Target: KOW domain-containing protein, from Bacteroidales (possibly one domain of it): MVENDSIGWYVAKTYRQERKIKDLLARMGVEHFVPFHQVVKEINGKRKKVEEPFVNGLIFVRGNKKSCIELINEYGYPMRYLRDFSTRSLLRVPDKQMEDFIYLVDRHENEIELFPHDLKRGDRVRVVAGTFAGIEGELIRIAGHRRVVVRLENLFSIATVFIPGGYLEKICDR
Binder, a 75-residue minibinder, as it stood at the start: SDEEVVEKGMDLFMEIQAKYDHKEAAKFFRKVSKLLYEGKFEEAAEVLREMVKELPEIKDDEEYKEIEKLLEENS

The structures here are computed, and so is every outcome: each is a forecast of how a change shifts binding, not a laboratory measurement.

## Trial 1: Y37W

The first change was Y37W, in the binder's second helix. In the working design, Y37 rested against I69 and N73 of the target. Tryptophan keeps the aromatic character of tyrosine but is larger and lacks the hydroxyl group.

The Y37W variant looked like a worse binder than the working design, by prediction, so Y37 stayed. The model gave no trustworthy placement for W37, so its new contacts can't be read. One possible reason is size: the bulkier ring system may not have fitted where tyrosine did.

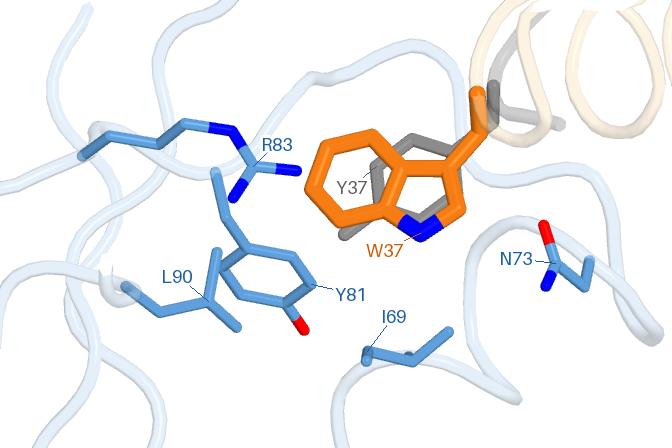
Y37W with the old side chain in gray, the new one in orange and target residues I69, N73, Y81, R83 and L90 in blue. In every panel, a dashed line is a polar contact in that particular model; the discussion ignores those that don't recur across predictions.

## Trial 2: K34R

The next change was K34R, also in the second helix. The binder's K34 lay against the target's N73. Both lysine and arginine are long and positively charged, so this was a conservative swap.

Flagging K34R: probably indistinguishable from the working design, according to the prediction. It was not carried forward, and K34 stayed. The variant's pose was too uncertain to say what R34 touched. The kept positive charge may be why so little changed.

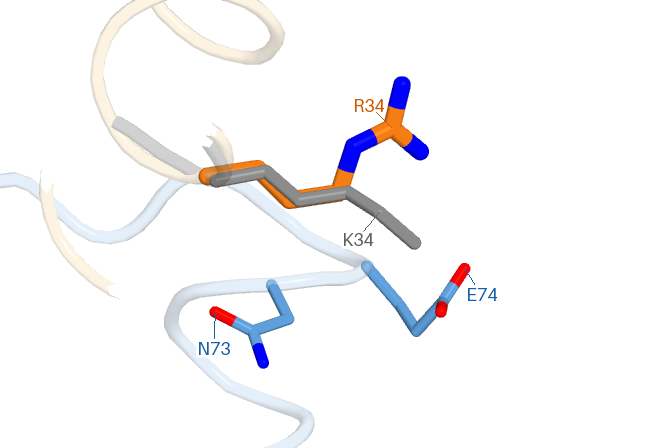
K34R beside target residues N73 and E74.

## Trial 3: E15L and K34Y

Two changes came together here. E15L, in the first helix, replaced a charged side chain that lay against the target's Y15 with a greasy one. K34Y, in the second helix, replaced the lysine next to the target's N73 with an aromatic residue.

So here's how the paired variant came out: it was predicted to bind the target worse, and neither change was kept. No reliable pose was available for either new side chain. Both changes removed a charge, which may have hurt, but the pair can't show which one mattered.

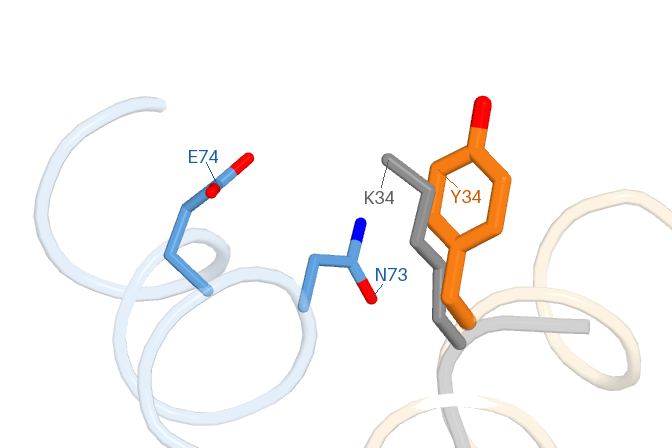
K34Y, with the variant laid onto the earlier design's pose, beside target residues N73 and E74.

## Trial 4: A25L

A25L swapped a small residue in the second helix for a larger, greasier one. A25 had no lasting contact with the target, so any effect would have to be indirect.

Standing of A25L against the working design: predicted to outperform it by a wide margin. L25 was carried forward.

L25 made no lasting target contact either, but the surroundings shifted. The binder's M14 now reached the target's R80, and F29 settled against G76 and Y77. In exchange, A18 lost its contact with the target's Q17, D21 its salt bridge with K20, and R30 its contact with Y75. Leucine may have improved packing within the binder itself, though the contacts alone don't establish that.

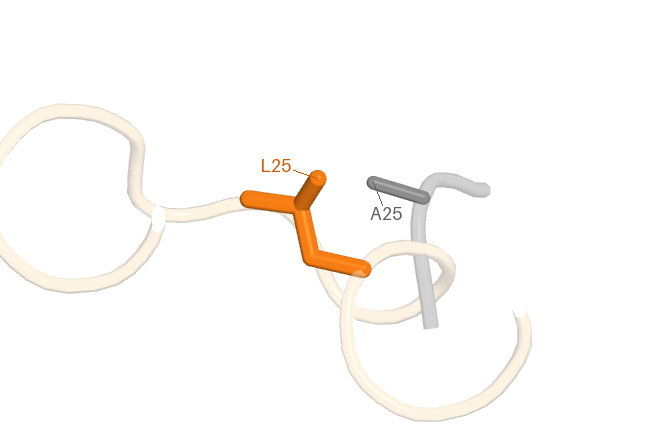
A25L, at a position with no target residue close enough to be drawn.

## Trial 5: E7R and F29A

This trial paired E7R in the first helix with F29A in the second. The binder's E7 lay against the target's R80 and formed a salt bridge with it. F29 packed its ring against the target's G76, Y77 and P78.

The paired E7R and F29A substitution was predicted to reduce affinity for the target severely, so E7 and F29 stayed. The model offered no dependable pose for the variant. Either change could plausibly do harm: E7R sets a positive charge near the target's positive R80, and F29A removes a whole aromatic ring. The trial doesn't separate them.

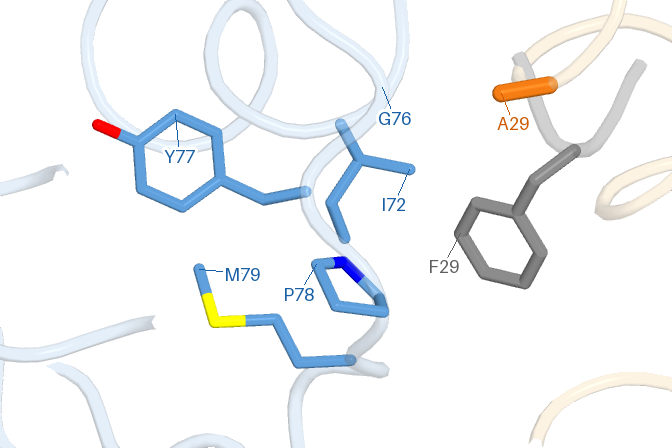
F29A beside target residues I72, G76, Y77, P78 and M79.

## Trial 6: A18M

A18M put a long, flexible side chain where the first helix had a very small one. In the working design, A18 sat against the target's Y15.

The A18M variant looked like a far worse binder than the working design, by prediction, and A18 was kept. Where M18 would have gone is unclear, because the predicted pose wasn't reliable. A likely explanation is crowding: there may be room for alanine's single methyl group but not for methionine.

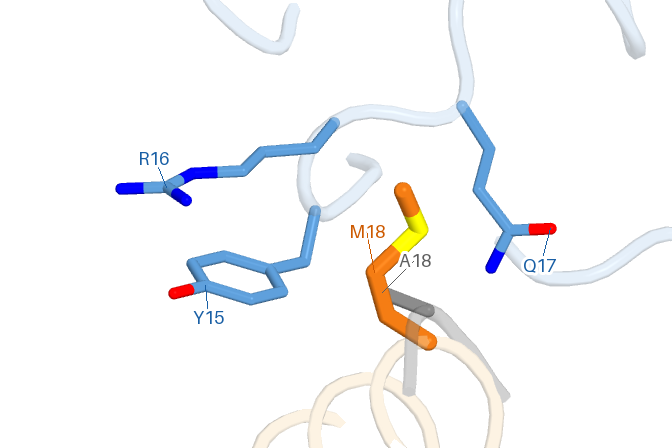
A18M beside target residues Y15, R16 and Q17.

## Trial 7: Q17L and F29V

Here Q17L in the first helix came with F29V in the second. The binder's Q17 touched the target's P78. F29 still covered G76, Y77 and P78, and valine would keep its greasy character but not its ring.

Flagging Q17L with F29V: probably much looser than the working design, according to the prediction. Neither was carried forward. No firm contacts could be assigned to L17 or V29. The smaller, non-aromatic valine may have covered the target less well, but a contribution from Q17L can't be ruled out.

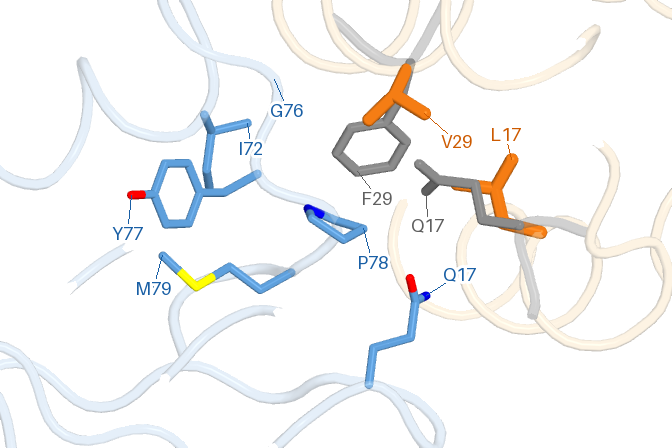
F29V and Q17L beside target residues Q17, I72, G76, Y77, P78 and M79.

## Trial 8: E3V and F29Y

Two changes were made at once. E3V, in the first helix, removed a negative charge that had formed salt bridges with the target's R83 and R88. F29Y, in the second, kept the aromatic ring against G76, Y77 and P78 and added a hydroxyl group.

So here's how the paired variant came out: it was predicted to bind the target better, and both changes were carried forward.

Y29 kept all three of F29's contacts, and its side chain gained a hydrogen bond to the backbone of the target's M79. V3 made only slight contact with R83, while the binder's E7 picked up a salt bridge with that same arginine. M14 lost its contact with R80. The new hydrogen bond is a reasonable explanation for the gain, but E3V was never tested separately, so the credit remains shared.

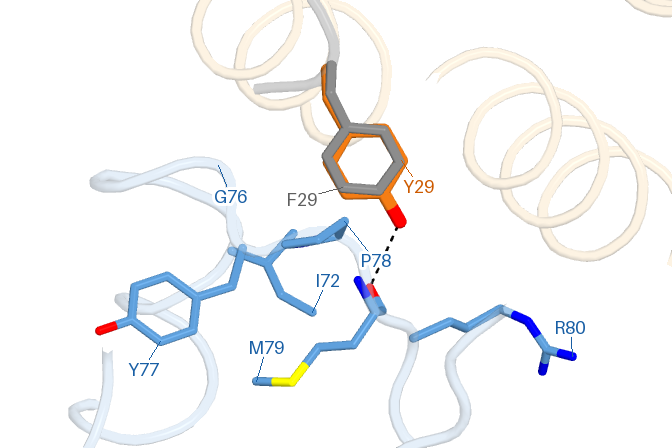
F29Y beside target residues I72, G76, Y77, P78, M79 and R80.

## Trial 9: M14D and Y37K

M14D, in the first helix, replaced a greasy side chain lying against the target's T14, P78 and M79 with a charged one. Y37K, in the second, replaced a tyrosine that by now made only light contact with the target's R80.

Standing of M14D with Y37K against the working design: predicted to underperform it badly. M14 and Y37 stayed. The model didn't place the new side chains with any confidence. A negative charge is a poor match for the nonpolar side chains of P78 and M79, which may explain the loss, although Y37K came with it and could have added to the harm.

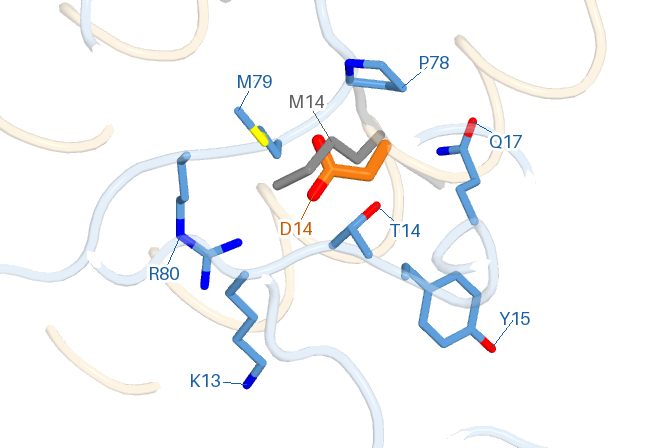
M14D beside target residues K13, T14, Y15, Q17, P78, M79 and R80.

## Trial 10: M10I and E15K

Both changes fell in the first helix. M10I exchanged one nonpolar residue for another at a position resting against the target's R80. E15K reversed the charge of a residue resting against the target's Y15.

The paired M10I and E15K substitution was predicted to reduce affinity for the target, and neither change was kept. Yet I10 still touched R80, K15 still touched Y15, and the binder's R30 gained a contact with G76. The contacts therefore don't explain the decline, and the pairing leaves open which change caused it.

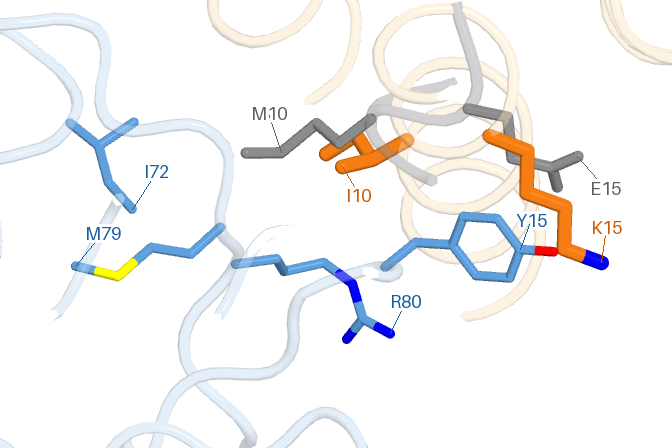
M10I and E15K beside target residues Y15, I72, M79 and R80.

## Trial 11: D11E

D11E, in the first helix, kept the negative charge but made the side chain slightly longer. The binder's D11 formed salt bridges with both K13 and R80 of the target.

The D11E variant looked like a far worse binder than the working design, by prediction, so D11 stayed. No solid pose emerged to show whether E11 kept either partner. The charge was unchanged, so the extra length is the natural suspect.

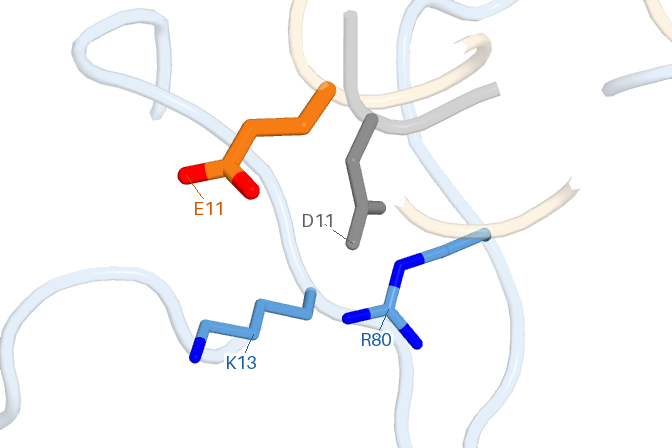
D11E beside target residues K13 and R80.

## Trial 12: M14I

M14I returned to the spot in the first helix where M14 lay against the target's T14, P78 and M79. Isoleucine is also nonpolar, but it is branched and less flexible than methionine.

Flagging M14I: probably much tighter than the working design, according to the prediction. I14 was carried forward.

I14 kept all three contacts and added the target's Y15, while its backbone formed a hydrogen bond to Q17. Nearby, the binder's A18 touched Q17 and A26 touched G76. The stiffer, still greasy side chain may suit this surface better than methionine did.

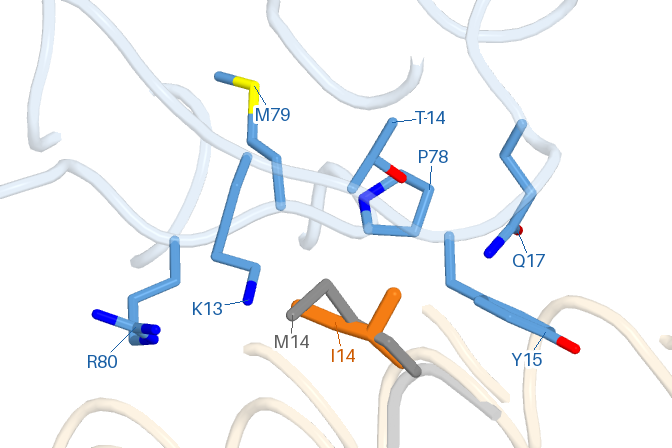
M14I beside target residues K13, T14, Y15, Q17, P78, M79 and R80.

## Trial 13: A26P

A26P placed a proline in the second helix, where A26 touched the target's G76. Proline restricts the backbone and can disturb a helix, depending on where it falls.

So here's how the A26P variant came out: it was predicted to bind the target about the same, and it was not carried forward. P26 kept the contact with G76, and the binder's D21 formed a salt bridge with K20. The preserved contact fits the lack of change, while the added salt bridge brought no visible benefit.

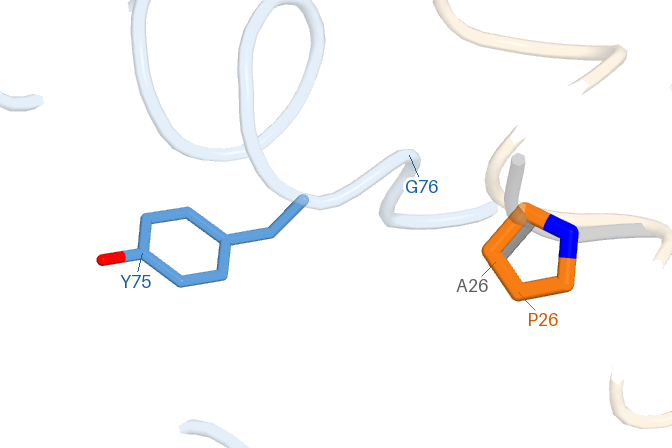
A26P beside target residues Y75 and G76.

## Trial 14: M10Q

M10Q replaced a nonpolar side chain in the first helix with a polar, uncharged one of similar length. M10 rested against the target's R80.

Standing of M10Q against the working design: predicted to underperform it by a wide margin. M10 stayed. The binder settled into a different pose, and Q10 had no lasting contact with the target. Since the two side chains are close in size, the added polarity is the likelier cause.

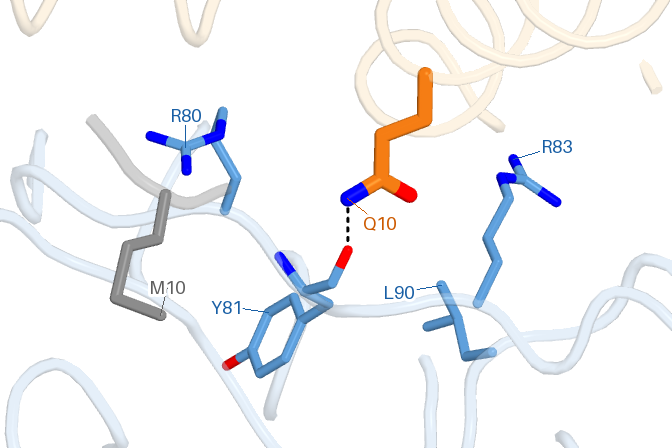
M10Q, with the old binder laid onto the new pose, beside target residues R80, Y81, R83 and L90.

## Trial 15: M10E

The same position was changed again, this time to glutamate. On paper, a negative charge next to the target's R80 might seem an attractive replacement for M10.

The M10E substitution was predicted to reduce affinity for the target severely, and M10 stayed once more. The pose was too doubtful to show whether E10 ever met R80. As with glutamine, losing a nonpolar side chain here may have cost more than any new attraction could return.

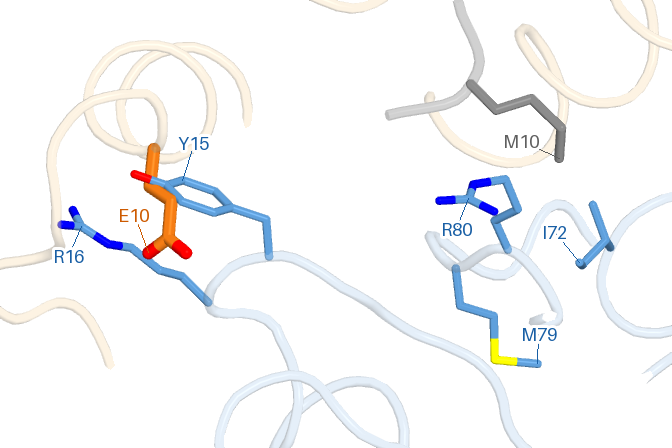
M10E, with the variant laid onto the earlier design's pose, beside target residues Y15, R16, I72, M79 and R80.

## Trial 16: E7A

E7A cut a charged side chain in the first helix back to a methyl group. The binder's E7 lay against the target's R80 and formed salt bridges with both R80 and R83.

The E7A variant looked like neither a better nor a worse binder than the working design, by prediction. It was not carried forward, so E7 remained. A7 still touched R80, but the salt bridges were gone. They may have been worth little overall, since charged groups must give up water to pair.

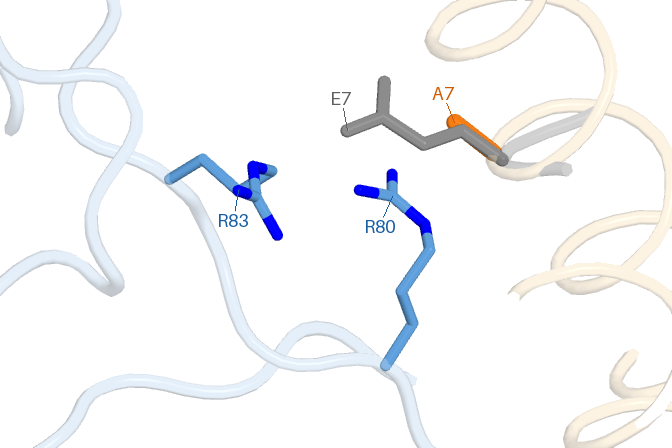
E7A beside target residues R80 and R83.

## Trial 17: Q17M and D21G

Q17M, in the first helix, replaced a polar residue touching the target's P78 with a nonpolar one. D21G, in the loop after that helix, removed a side chain that had no lasting target contact in the working design.

Flagging Q17M with D21G: probably looser than the working design, according to the prediction. Neither was kept. M17 still touched P78, G21 touched nothing lasting, and the binder's V3 gained a contact with R83. The contacts give no clear cause. Glycine may have made the loop too flexible, but the pair can't confirm it.

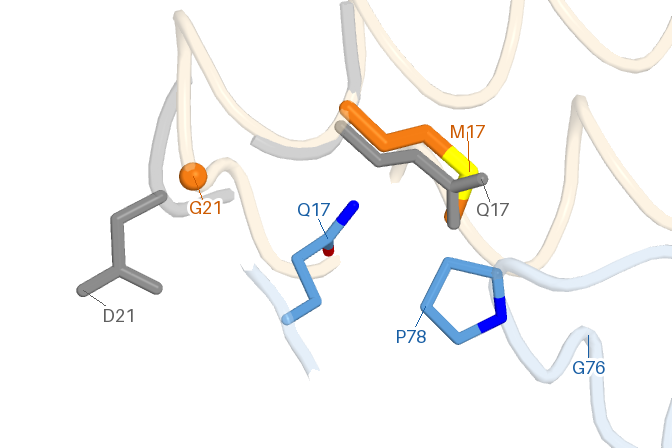
Q17M and D21G beside target residues Q17, G76 and P78.

## Trial 18: D11E

D11E was tried again, now with I14 in place. As before, the binder's D11 held salt bridges with the target's K13 and R80.

So here's how the D11E variant came out: it was predicted to bind the target worse, and D11 stayed. This time the pose could be read. E11 made only slight contact with R80, and both salt bridges were lost. The binder's E7 also lost its contact and salt bridge with R80, although I14 gained a contact there. The longer side chain seems to have fitted this charged corner less well.

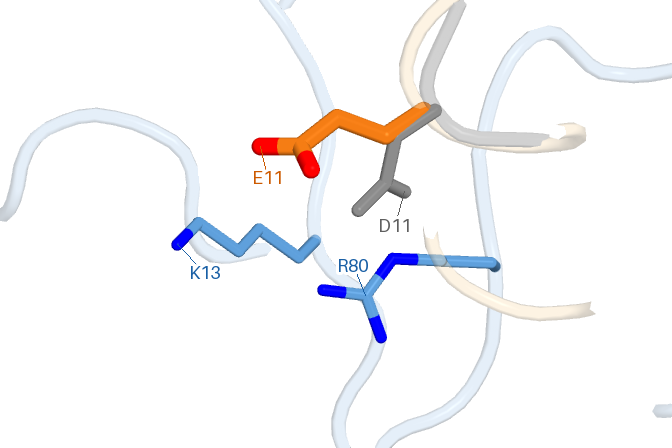
D11E, in the design carrying I14, beside target residues K13 and R80.

## The final design

The best design overall was the one reached in trial 12, carrying E3V, A25L, F29Y and M14I. It was predicted to bind far better than the starting design. Final sequence: SDVEVVEKGMDLFIEIQAKYDHKELAKFYRKVSKLLYEGKFEEAAEVLREMVKELPEIKDDEEYKEIEKLLEENS

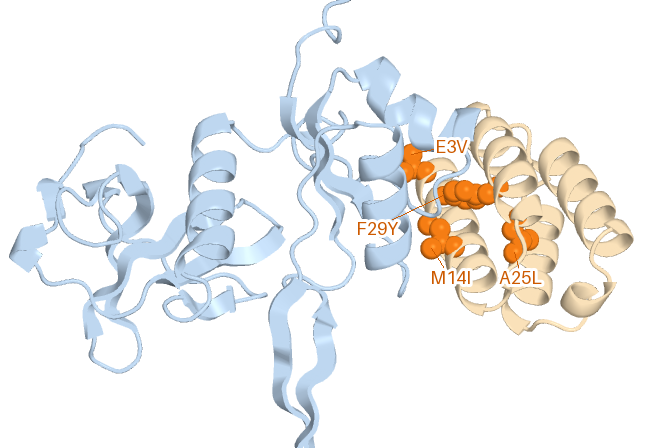
The whole final complex, with the target in pale blue, the binder in pale orange and the side chains that differ from the start as orange spheres.

## What this target wants from a binder

The predictions favor a first helix that offers both greasy and charged side chains. Position 14 should be nonpolar, facing the target's T14, Y15, P78 and M79. Isoleucine was favored over methionine there, and aspartate fared badly, though only alongside Y37K. Position 10, against R80, also favors a nonpolar residue: glutamine and glutamate were both predicted to be far worse. Isoleucine kept the contact, but was tried only in a pair that lost ground.

Position 11 favors aspartate, which pairs with the target's K13 and R80. Glutamate was predicted to be worse in both settings, so charge alone isn't enough. Position 18 favors a small residue, since methionine did poorly beside the target's Y15. At position 7, glutamate and alanine came out about equal, while arginine failed only in company with F29A.

In the second helix, position 29 favors an aromatic side chain over the target's G76, Y77 and P78. Tyrosine may add a useful hydrogen bond to M79, although it arrived with E3V. Alanine and valine were both in pairs that fared far worse. Leucine at position 25 appears to help without touching the target, a reminder to look beyond the interface. Tyrosine is the safer choice at position 37, while positions 26 and 34 tolerated proline and arginine respectively.

The main things to avoid are polar or charged replacements at position 10, a charge at position 14, bulk at position 18, and the loss of the ring at position 29. Positions 15 and 17 deserve caution too: every replacement there belonged to a pair predicted to be worse, so their own share remains unknown.